The target was a metal-sulfur cluster assembly factor from Verrucomicrobiota.

Target sequence: MIREEALWEALRRVVDPELGCNIVDLGLVYELECREDRVRVHMTTTNPGCPLEGVLVAGAQQALLSVPGVTEAEVIVVHDPPWHPGLVRPEGWSDLHARD

Starting nanobody, numbered sequentially along the chain: QVQLQESGGGLVQAGGSLRLSCAASEHNDNIQELGWFRQAPGKEREFVAAIERESGSTYYADSVKGRFTISRDNAKRTQYLQMSSLKPEDTAVYYCAALEYTVTGGRPRLTAYWGQGTQVTVSS

Folding the sequences together gives this model.
């Protein structure tokens, strides 16, 4: 049986390379569903049309597939509701870099 | 450059109360969230409370819910943490923090500003 907590832990390993914070703590993961061996994630990006979208989607998919028992992982990008900085989880503040 | 300064820490008996204050050195319209974190010796810094600057929506760690209250006064660039029913487990250095969000040249940036910390010691 796949533990949901293990899926969240895996997603926390996916770091936005521009922001230096993982996608969970940035508030980019809107939904996570797991049925048997199949996982579905709804996530967003900080800006629509972000050139890093493909990198983040691929990273999330590979992270989910790394969890024992997961055989299929679907990552769906959504932009409704739009992301805003208020969605950033406070746990992620320590990972952010100071502005030059 | 924003600098944050905490005040109000000290020694207090279990069951007591303290109010921490944190003042920002300058105005910054891009500050979106304000918060408090704490770090006990030998432990990692942990989240305590946060408040969204504009809406006033608040968030608390489970360990402090019902005992601590975060608030802010945007005109004074100051945030507060009211601590009540204090326990020895609350002993830590308390840090105020602010989260800035900007977009420059199409590139987003999130920056956290941190204070120097103020010691809170709760004796049994």
């Amino acid at each position: 049986m796949i533990r949901e907590e293990a899926l969240w832990e895996a997603l926390r390993r996916v770091v936005d390379p521009e922001l230096g914070c993982n996608i969970v703590d940035l508030g980019l993961v809107y939904e996570l569903e797991c049925r048997e061996d199949r996982v579905r994630v709804h996530m967003t990006t900080t800006n629509p049309g972000c050139p890093l979208e493909g990198v983040l989607v691929a990273g999330a998919q590979q992270a989910l597939l790394s969890v024992p028992g997961v055989t299929e992982a679907e990552v769906i990008v959504v932009h409704d509701p739009p992301w805003h900085p208020g969605l950033v989880r406070p746990e992620g503040w320590s990972d952010l870099h100071a502005r030059d | 450059q924003v600098q944050l300064q905490e005040s109000g820490g000290g020694l207090v008996q279990a069951g007591g109360s303290l109010r921490l204050s944190c003042a920002a050195s300058e105005h910054n319209d891009n500050i979106q969230e304000l918060g408090w974190f704490r770090q006990a010796p030998g432990k990692e810094r942990e989240f305590v409370a946060a408040i969204e600057r504009e809406s006033g929506s608040t968030y608390y760690a489970d360990s402090v819910k019902g005992r601590f209250t975060i608030s802010r006064d945007n005109a004074k660039r100051t945030q507060y943490l009211q601590m009540s029913s204090l326990k020895p487990e609350d002993t830590a250095v308390y840090y105020c923090a602010a989260l800035e969000y900007t977009v420059t040249g199409g590139r987003p940036r999130l920056t956290a500003y941190w204070g120097q910390g103020t010691q809170v010691t709760v004796s049994s």

All the structures and outcomes here came from computation, and none from measurement.

We began with G35L, in the binder's CDR1, where the glycine only grazed the target's Trp93. The variant came out behind the starting design in the prediction, and the model could not place it reliably. There may have been too little room for a leucine beside the tryptophan.

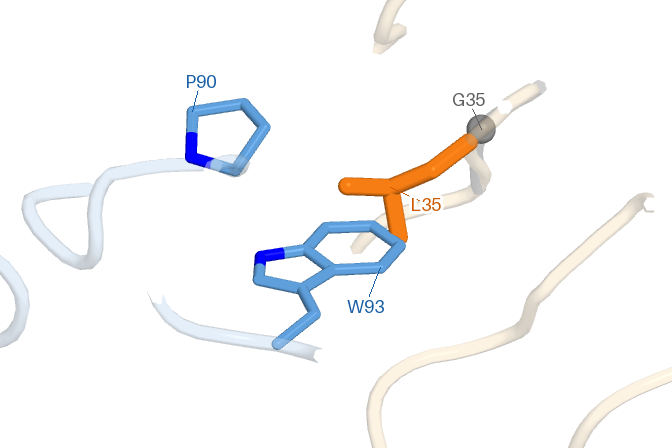
G35L near the target's Pro90 and Trp93, with the variant laid onto the earlier pose, the old side chain gray, the new one orange and target residues blue. These views use one predicted model apiece and draw its polar contacts as dashes; some don't hold up in repeat predictions, and the text doesn't count them.

Two positions away came E33Q. This CDR1 glutamate lay against the target's Gly86 and Trp93. Predicted affinity was far higher, and the variant became the baseline. Gln33 kept those contacts and added hydrogen bonds to the target's backbone at Pro85, Gly86 and Val88. The likely reason was that an amide can donate hydrogen bonds to backbone carbonyls, which a charged carboxylate cannot do.

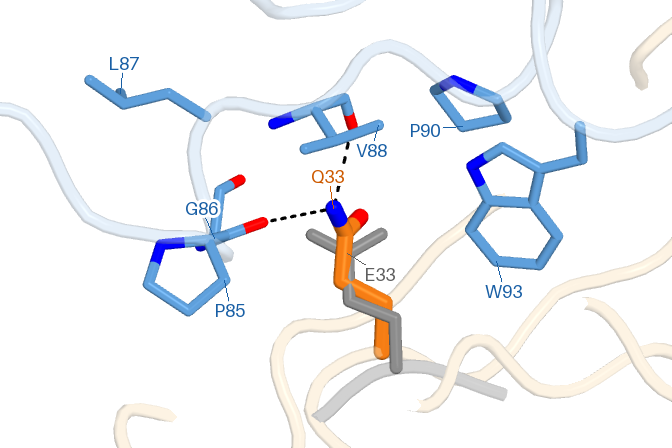
E33Q beside the target's Pro85, Gly86, Val88 and Trp93.

The next variant paired Q33S with Y101F. Gln33 made the hydrogen bonds we just saw, while Tyr101, in CDR3, rested on the target's Trp83 and Pro85. The predicted effect was negative. Phe101 kept the tyrosine's contacts, but Ser33 touched only Trp93, and the binder's Pro108 lost the target's Glu18. Serine was probably too short to reach the backbone, though the two mutations were not separated.

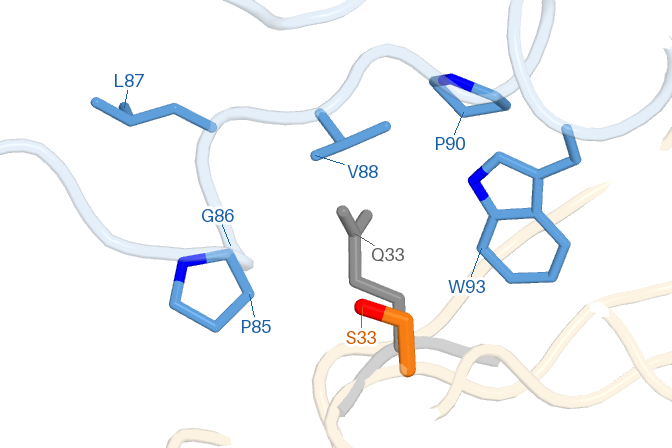
Q33S with the target's Pro85, Gly86, Val88 and Trp93.

L99Y changed a CDR3 leucine that sat against the target's Val88 and Trp93. This variant was less likely to bind, by the model. It took a different pose, with Tyr99 touching the target's Pro81, His84 and Leu87 and hydrogen bonding to the backbone of Pro82. Perhaps the larger, more polar ring did not fit the leucine's hydrophobic niche.

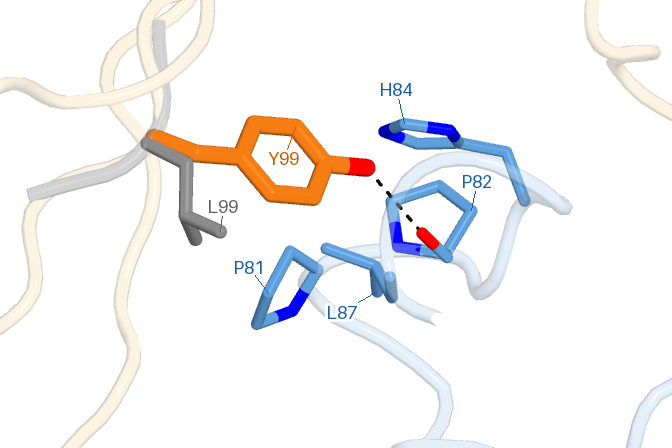
L99Y among the target's Pro81, Pro82, His84 and Leu87, with the old binder laid onto the new pose.

A98N and L110T came together, both in CDR3. Ala98 just brushed the target's Trp93, whereas Leu110 nestled among its Leu19, Val88 and Leu96. Predicted affinity was about the same, and the baseline stayed. The pose had changed, however. Asn98 had no stable partner, and Thr110 lay against the target's Tyr30 and Pro81, bonding backbone to backbone with Tyr30. So the tie did not show that threonine could fill the original site.

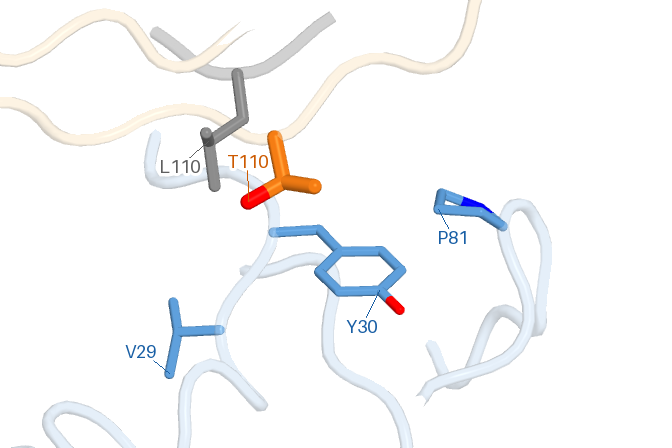
L110T by the target's Val29, Tyr30 and Pro81, with the old binder laid onto the new pose.

Then came Q33R with A112V. Gln33 was hydrogen bonded to the target's backbone, and Ala112, in CDR3, touched the target's Trp93. The pair was expected to make a weaker binder. Arg33 kept the bonds to Gly86 and Val88 but lost the one to Pro85. Val112 added contact with the target's Leu96 and backbone bonds to its His97 and Arg99, and the binder's Gln1 reached Arg99 too. Meanwhile, the binder's Leu99 and Leu110 lost the target's Val88, and its Glu52 lost Gly86, suggesting that the fit had shifted.

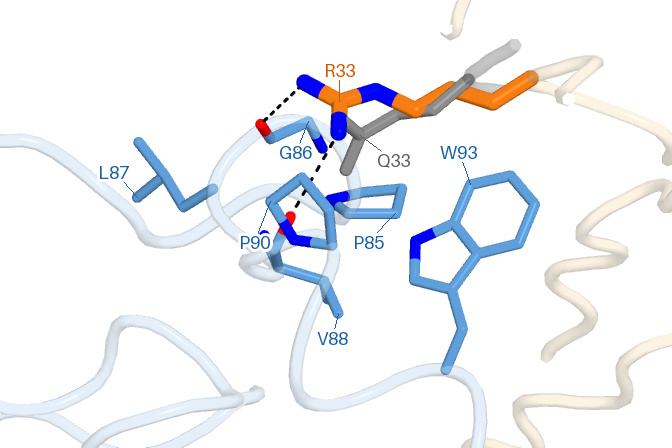
Q33R next to the target's Pro85, Gly86, Val88 and Trp93.

Q33F put an aromatic ring in place of the same glutamine, with its bonds to the target's Pro85, Gly86 and Val88. It came out far behind in the prediction, with no trustworthy arrangement of the complex. Phenylalanine's side chain cannot make those hydrogen bonds, and its bulk may have added to the cost.

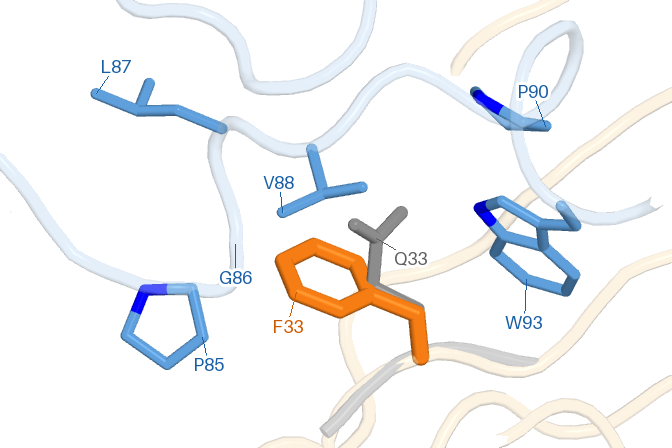
Q33F near the target's Pro85, Gly86, Val88 and Trp93, with the variant laid onto the earlier pose.

L110W enlarged the leucine held between the target's Leu19, Val88 and Leu96. The predicted effect was strongly negative, and the model was unsure where the binder belonged. Tryptophan is hydrophobic too, but its rigid double ring was probably too large for this space.

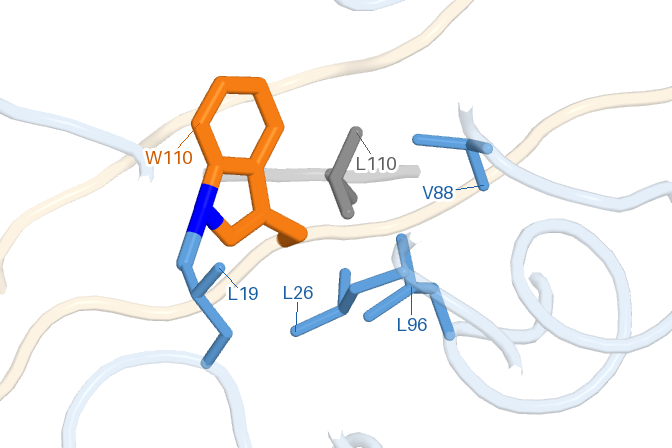
L110W with the target's Leu19, Leu26, Val88 and Leu96.

A112V now appeared alone, replacing the alanine that touched the target's Trp93. The variant came out ahead in the prediction and became the baseline, carrying Gln33 and Val112. The valine touched both Trp93 and Leu96 of the target, and its backbone hydrogen bonded to that of His97 and Arg99. A little more hydrophobic bulk seemed to hold the target's tail against CDR3. This also pointed to Q33R as the liability in the earlier pair.

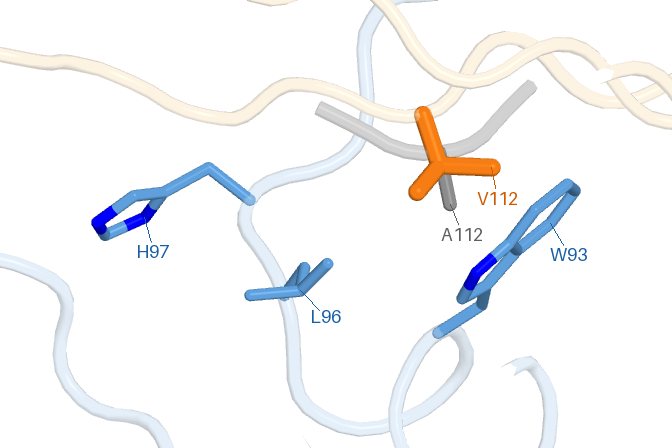
A112V against the target's Trp93, Leu96 and His97.

Q32N and Y101I changed two residues that shared the target's Pro85, with Gln32 approaching from CDR1 and Tyr101 also touching the target's Trp83. This variant was much less likely to bind, by the model, and had no dependable pose. Shortening one side chain and removing the other's ring may have left Pro85 poorly covered, but either mutation could have been responsible.

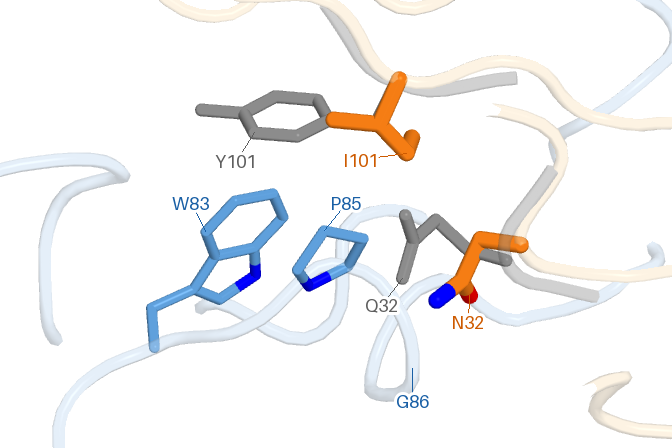
Y101I and Q32N around the target's Trp83, Pro85 and Gly86.

At the end of CDR3, Y113T replaced a tyrosine that lay against the target's Arg99. Predicted affinity fell sharply. Thr113 hardly reached the arginine, and the binder's Ala50 lost the target's Pro90, although its Glu100 gained a salt bridge to Arg99. An aromatic face suits arginine's long, flat-ended side chain, and the salt bridge apparently could not make up for losing it.

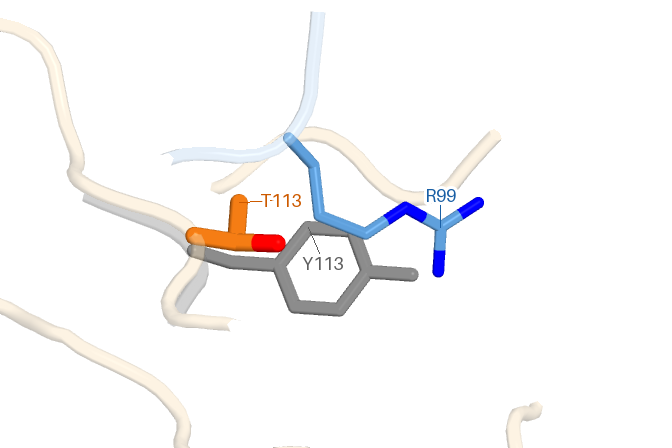
Y113T beside the target's Arg99.

T111Y changed another CDR3 residue touching the target's Arg99. The model expected a weaker binder. The pose was different, and Tyr111 made no lasting contact with the target. The ring may have been too bulky for the original arrangement, though the contacts did not establish that.

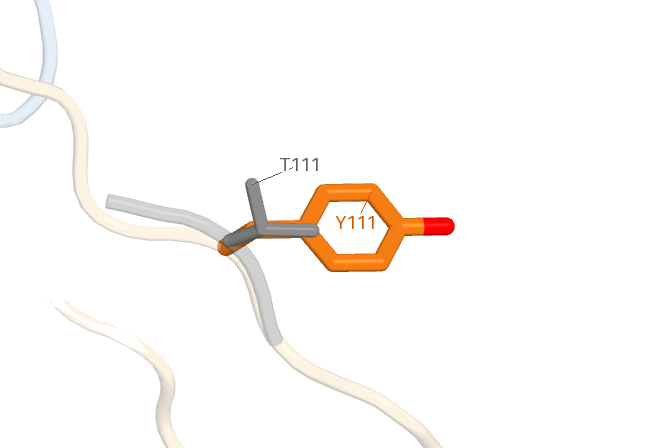
T111Y, with the old binder laid onto the new pose and no target residue close enough to draw.

L110V shortened the leucine lodged among the target's Leu19, Val88 and Leu96. The variant fell far behind in the prediction and could not be positioned with confidence. Valine probably lacked the reach to span these residues. With tryptophan also disfavored, the site seemed to select for shape as well as hydrophobicity.

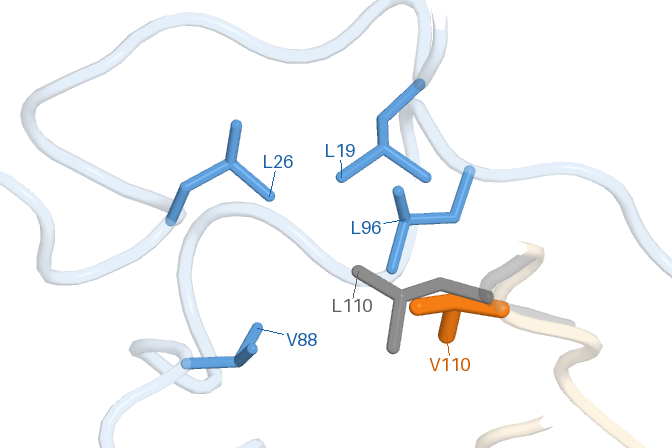
L110V near the target's Leu19, Leu26, Val88 and Leu96, with the variant laid onto the earlier pose.

P108R was then combined with L110T. Pro108 rested on the target's Glu18 and Leu19, and Leu110 shared that Leu19 while also touching Val88 and Leu96. The predicted effect was heavily negative, and no convincing complex emerged. Losing both hydrophobic contacts, along with proline's stiffening of the loop, was a plausible cause, but the blame could not be divided.

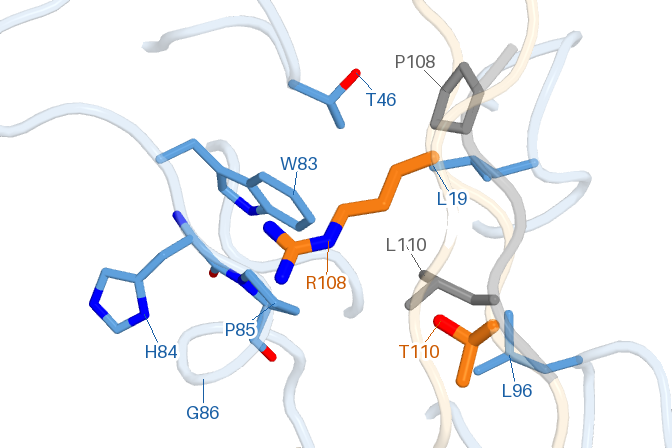
P108R and L110T near the target's Leu19, Trp83, His84 and Leu96, with the variant laid onto the earlier pose.

Back in CDR1, L34V trimmed a leucine that only skimmed the target's Trp93. Predicted affinity was essentially unchanged, so the baseline kept its leucine. Val34 was just as marginal a contact, which suggested that this side chain contributed little directly to the interface.

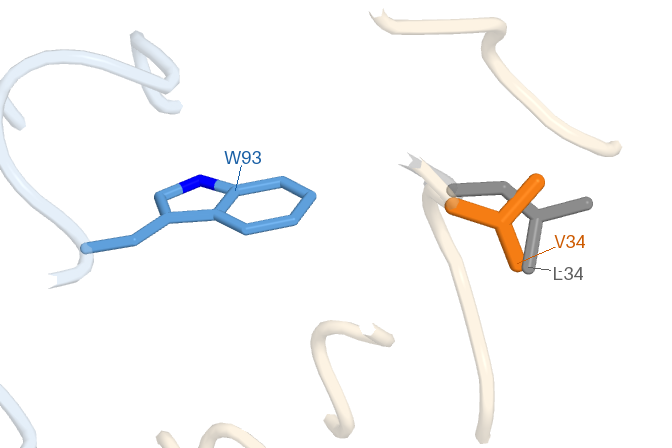
L34V near the target's Trp93.

Q32Y arrived with T111S. Gln32 touched the target's Pro85, and Thr111 its Arg99. This variant was expected to be a stronger binder, and both mutations joined the baseline. Tyr32 stayed on Pro85, while Ser111 touched the target's His97 as well as Arg99. The binder's Arg45 gained a hydrogen bond to the target's Ser94 and its Glu100 a salt bridge to Arg99, while its Gln1 lost a bond to the backbone of the target's Asp100. Aromatic rings stack well on proline, and serine may have let the tail settle closer, but neither mutation was tested alone.

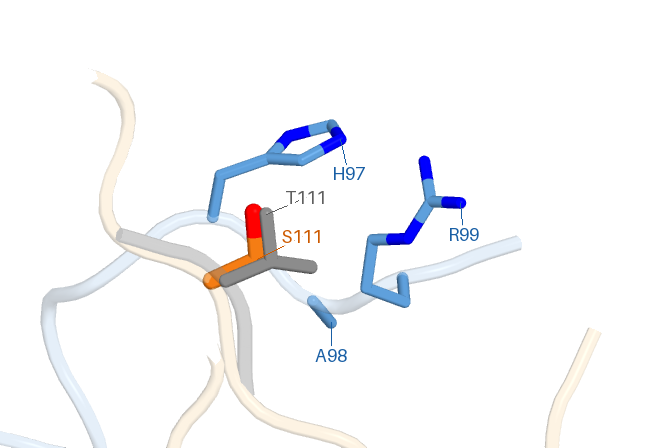
T111S alongside the target's His97, Ala98 and Arg99.

Y32R and S111E revisited those positions, replacing the tyrosine on the target's Pro85 and the serine by its His97 and Arg99. Predicted affinity was lower. Both new residues kept those partners, and Glu111 added a salt bridge to Arg99. The binder's Arg107 also paired with the target's Glu18, and its Leu110 reached Trp83. But the binder's Gln33 lost its bond to Gly86, Arg45 its bond to Ser94, and Pro108 its contact with Glu18. The new charge pairs, perhaps weakened by water, seemed not to repay those losses.

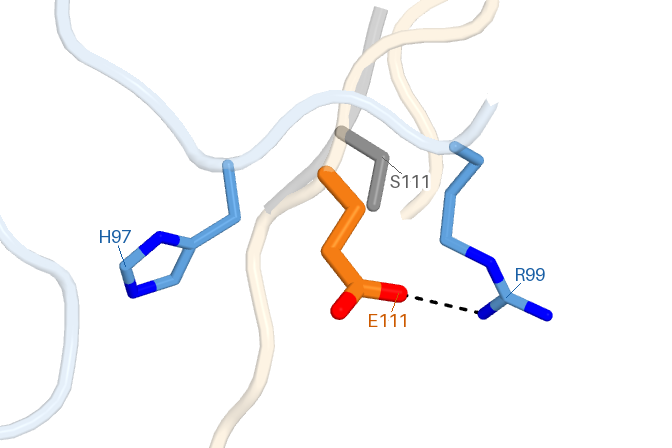
S111E with the target's His97 and Arg99.

L110F placed a phenyl ring where leucine met the target's Leu19, Val88 and Leu96. The variant was far less likely to bind, by the model. Phe110 kept those partners and added the target's Leu26 and Trp83. The binder's Arg107 gained a salt bridge to Glu18, and its Ser111 a hydrogen bond to Arg99. However, its framework residues Arg45 and Trp114 lost the target's Ser94 and Trp93, respectively. The ring may have wedged that part of the interface open, though the contacts hardly explained so large a drop.

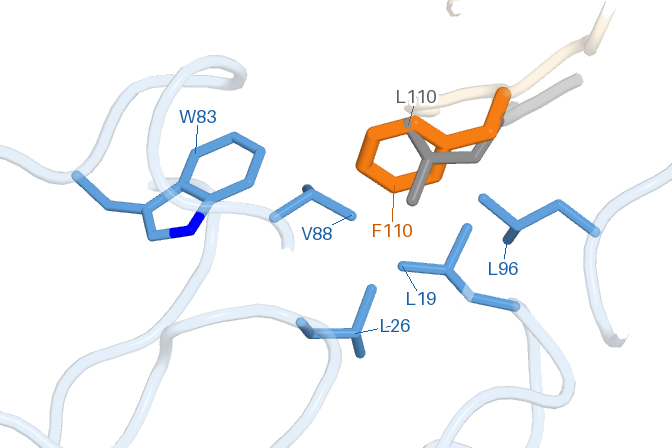
L110F among the target's Leu19, Leu26, Trp83, Val88 and Leu96.

The best design overall therefore carried Q32Y, E33Q, T111S and A112V. It came out far ahead of the starting nanobody in the prediction, and its interface was modelled with confidence.

Final sequence: QVQLQESGGGLVQAGGSLRLSCAASEHNDNIYQLGWFRQAPGKEREFVAAIERESGSTYYADSVKGRFTISRDNAKRTQYLQMSSLKPEDTAVYYCAALEYTVTGGRPRLSVYWGQGTQVTVSS

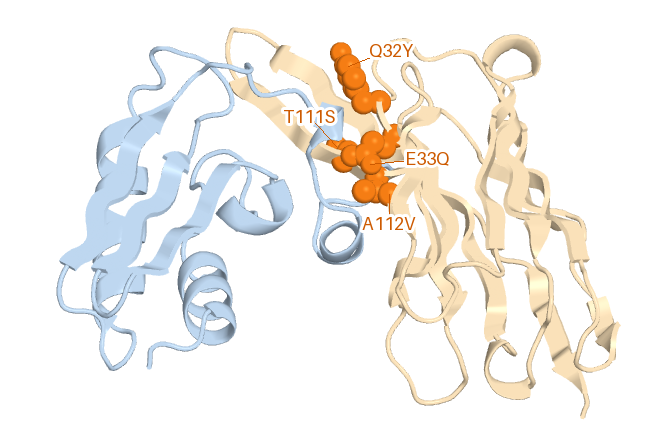
The whole final complex, with the target pale blue, the binder pale orange and the side chains that differ from the start shown as orange spheres.

So what did this target want from a binder? The predictions favored a close hydrophobic fit around its Trp93, supplied by the binder's Phe37, Ala97, Leu99, Val112 and Trp114, with Phe47, Ala50 and Tyr59 covering the target's neighboring Pro90. They favored glutamine at binder position 33, a neutral donor long enough to reach the target's backbone from Pro85 to Val88. At position 110 they favored leucine, sized to fit between the target's Leu19, Val88 and Leu96.

Along the target's tail, the preferred binder had a small polar residue at 111, valine at 112 and a tyrosine at 113 against Arg99. It also had tyrosines at 32 and 101 on the target's Pro85, although the evidence for those came only from paired mutations.

The predictions argued against filling the space at binder position 35, putting large rings at 33, 99, 110 or 111, and shrinking Leu110 or Tyr113. They also gave little reason to chase extra salt bridges or contacts when these came at the expense of the existing fit.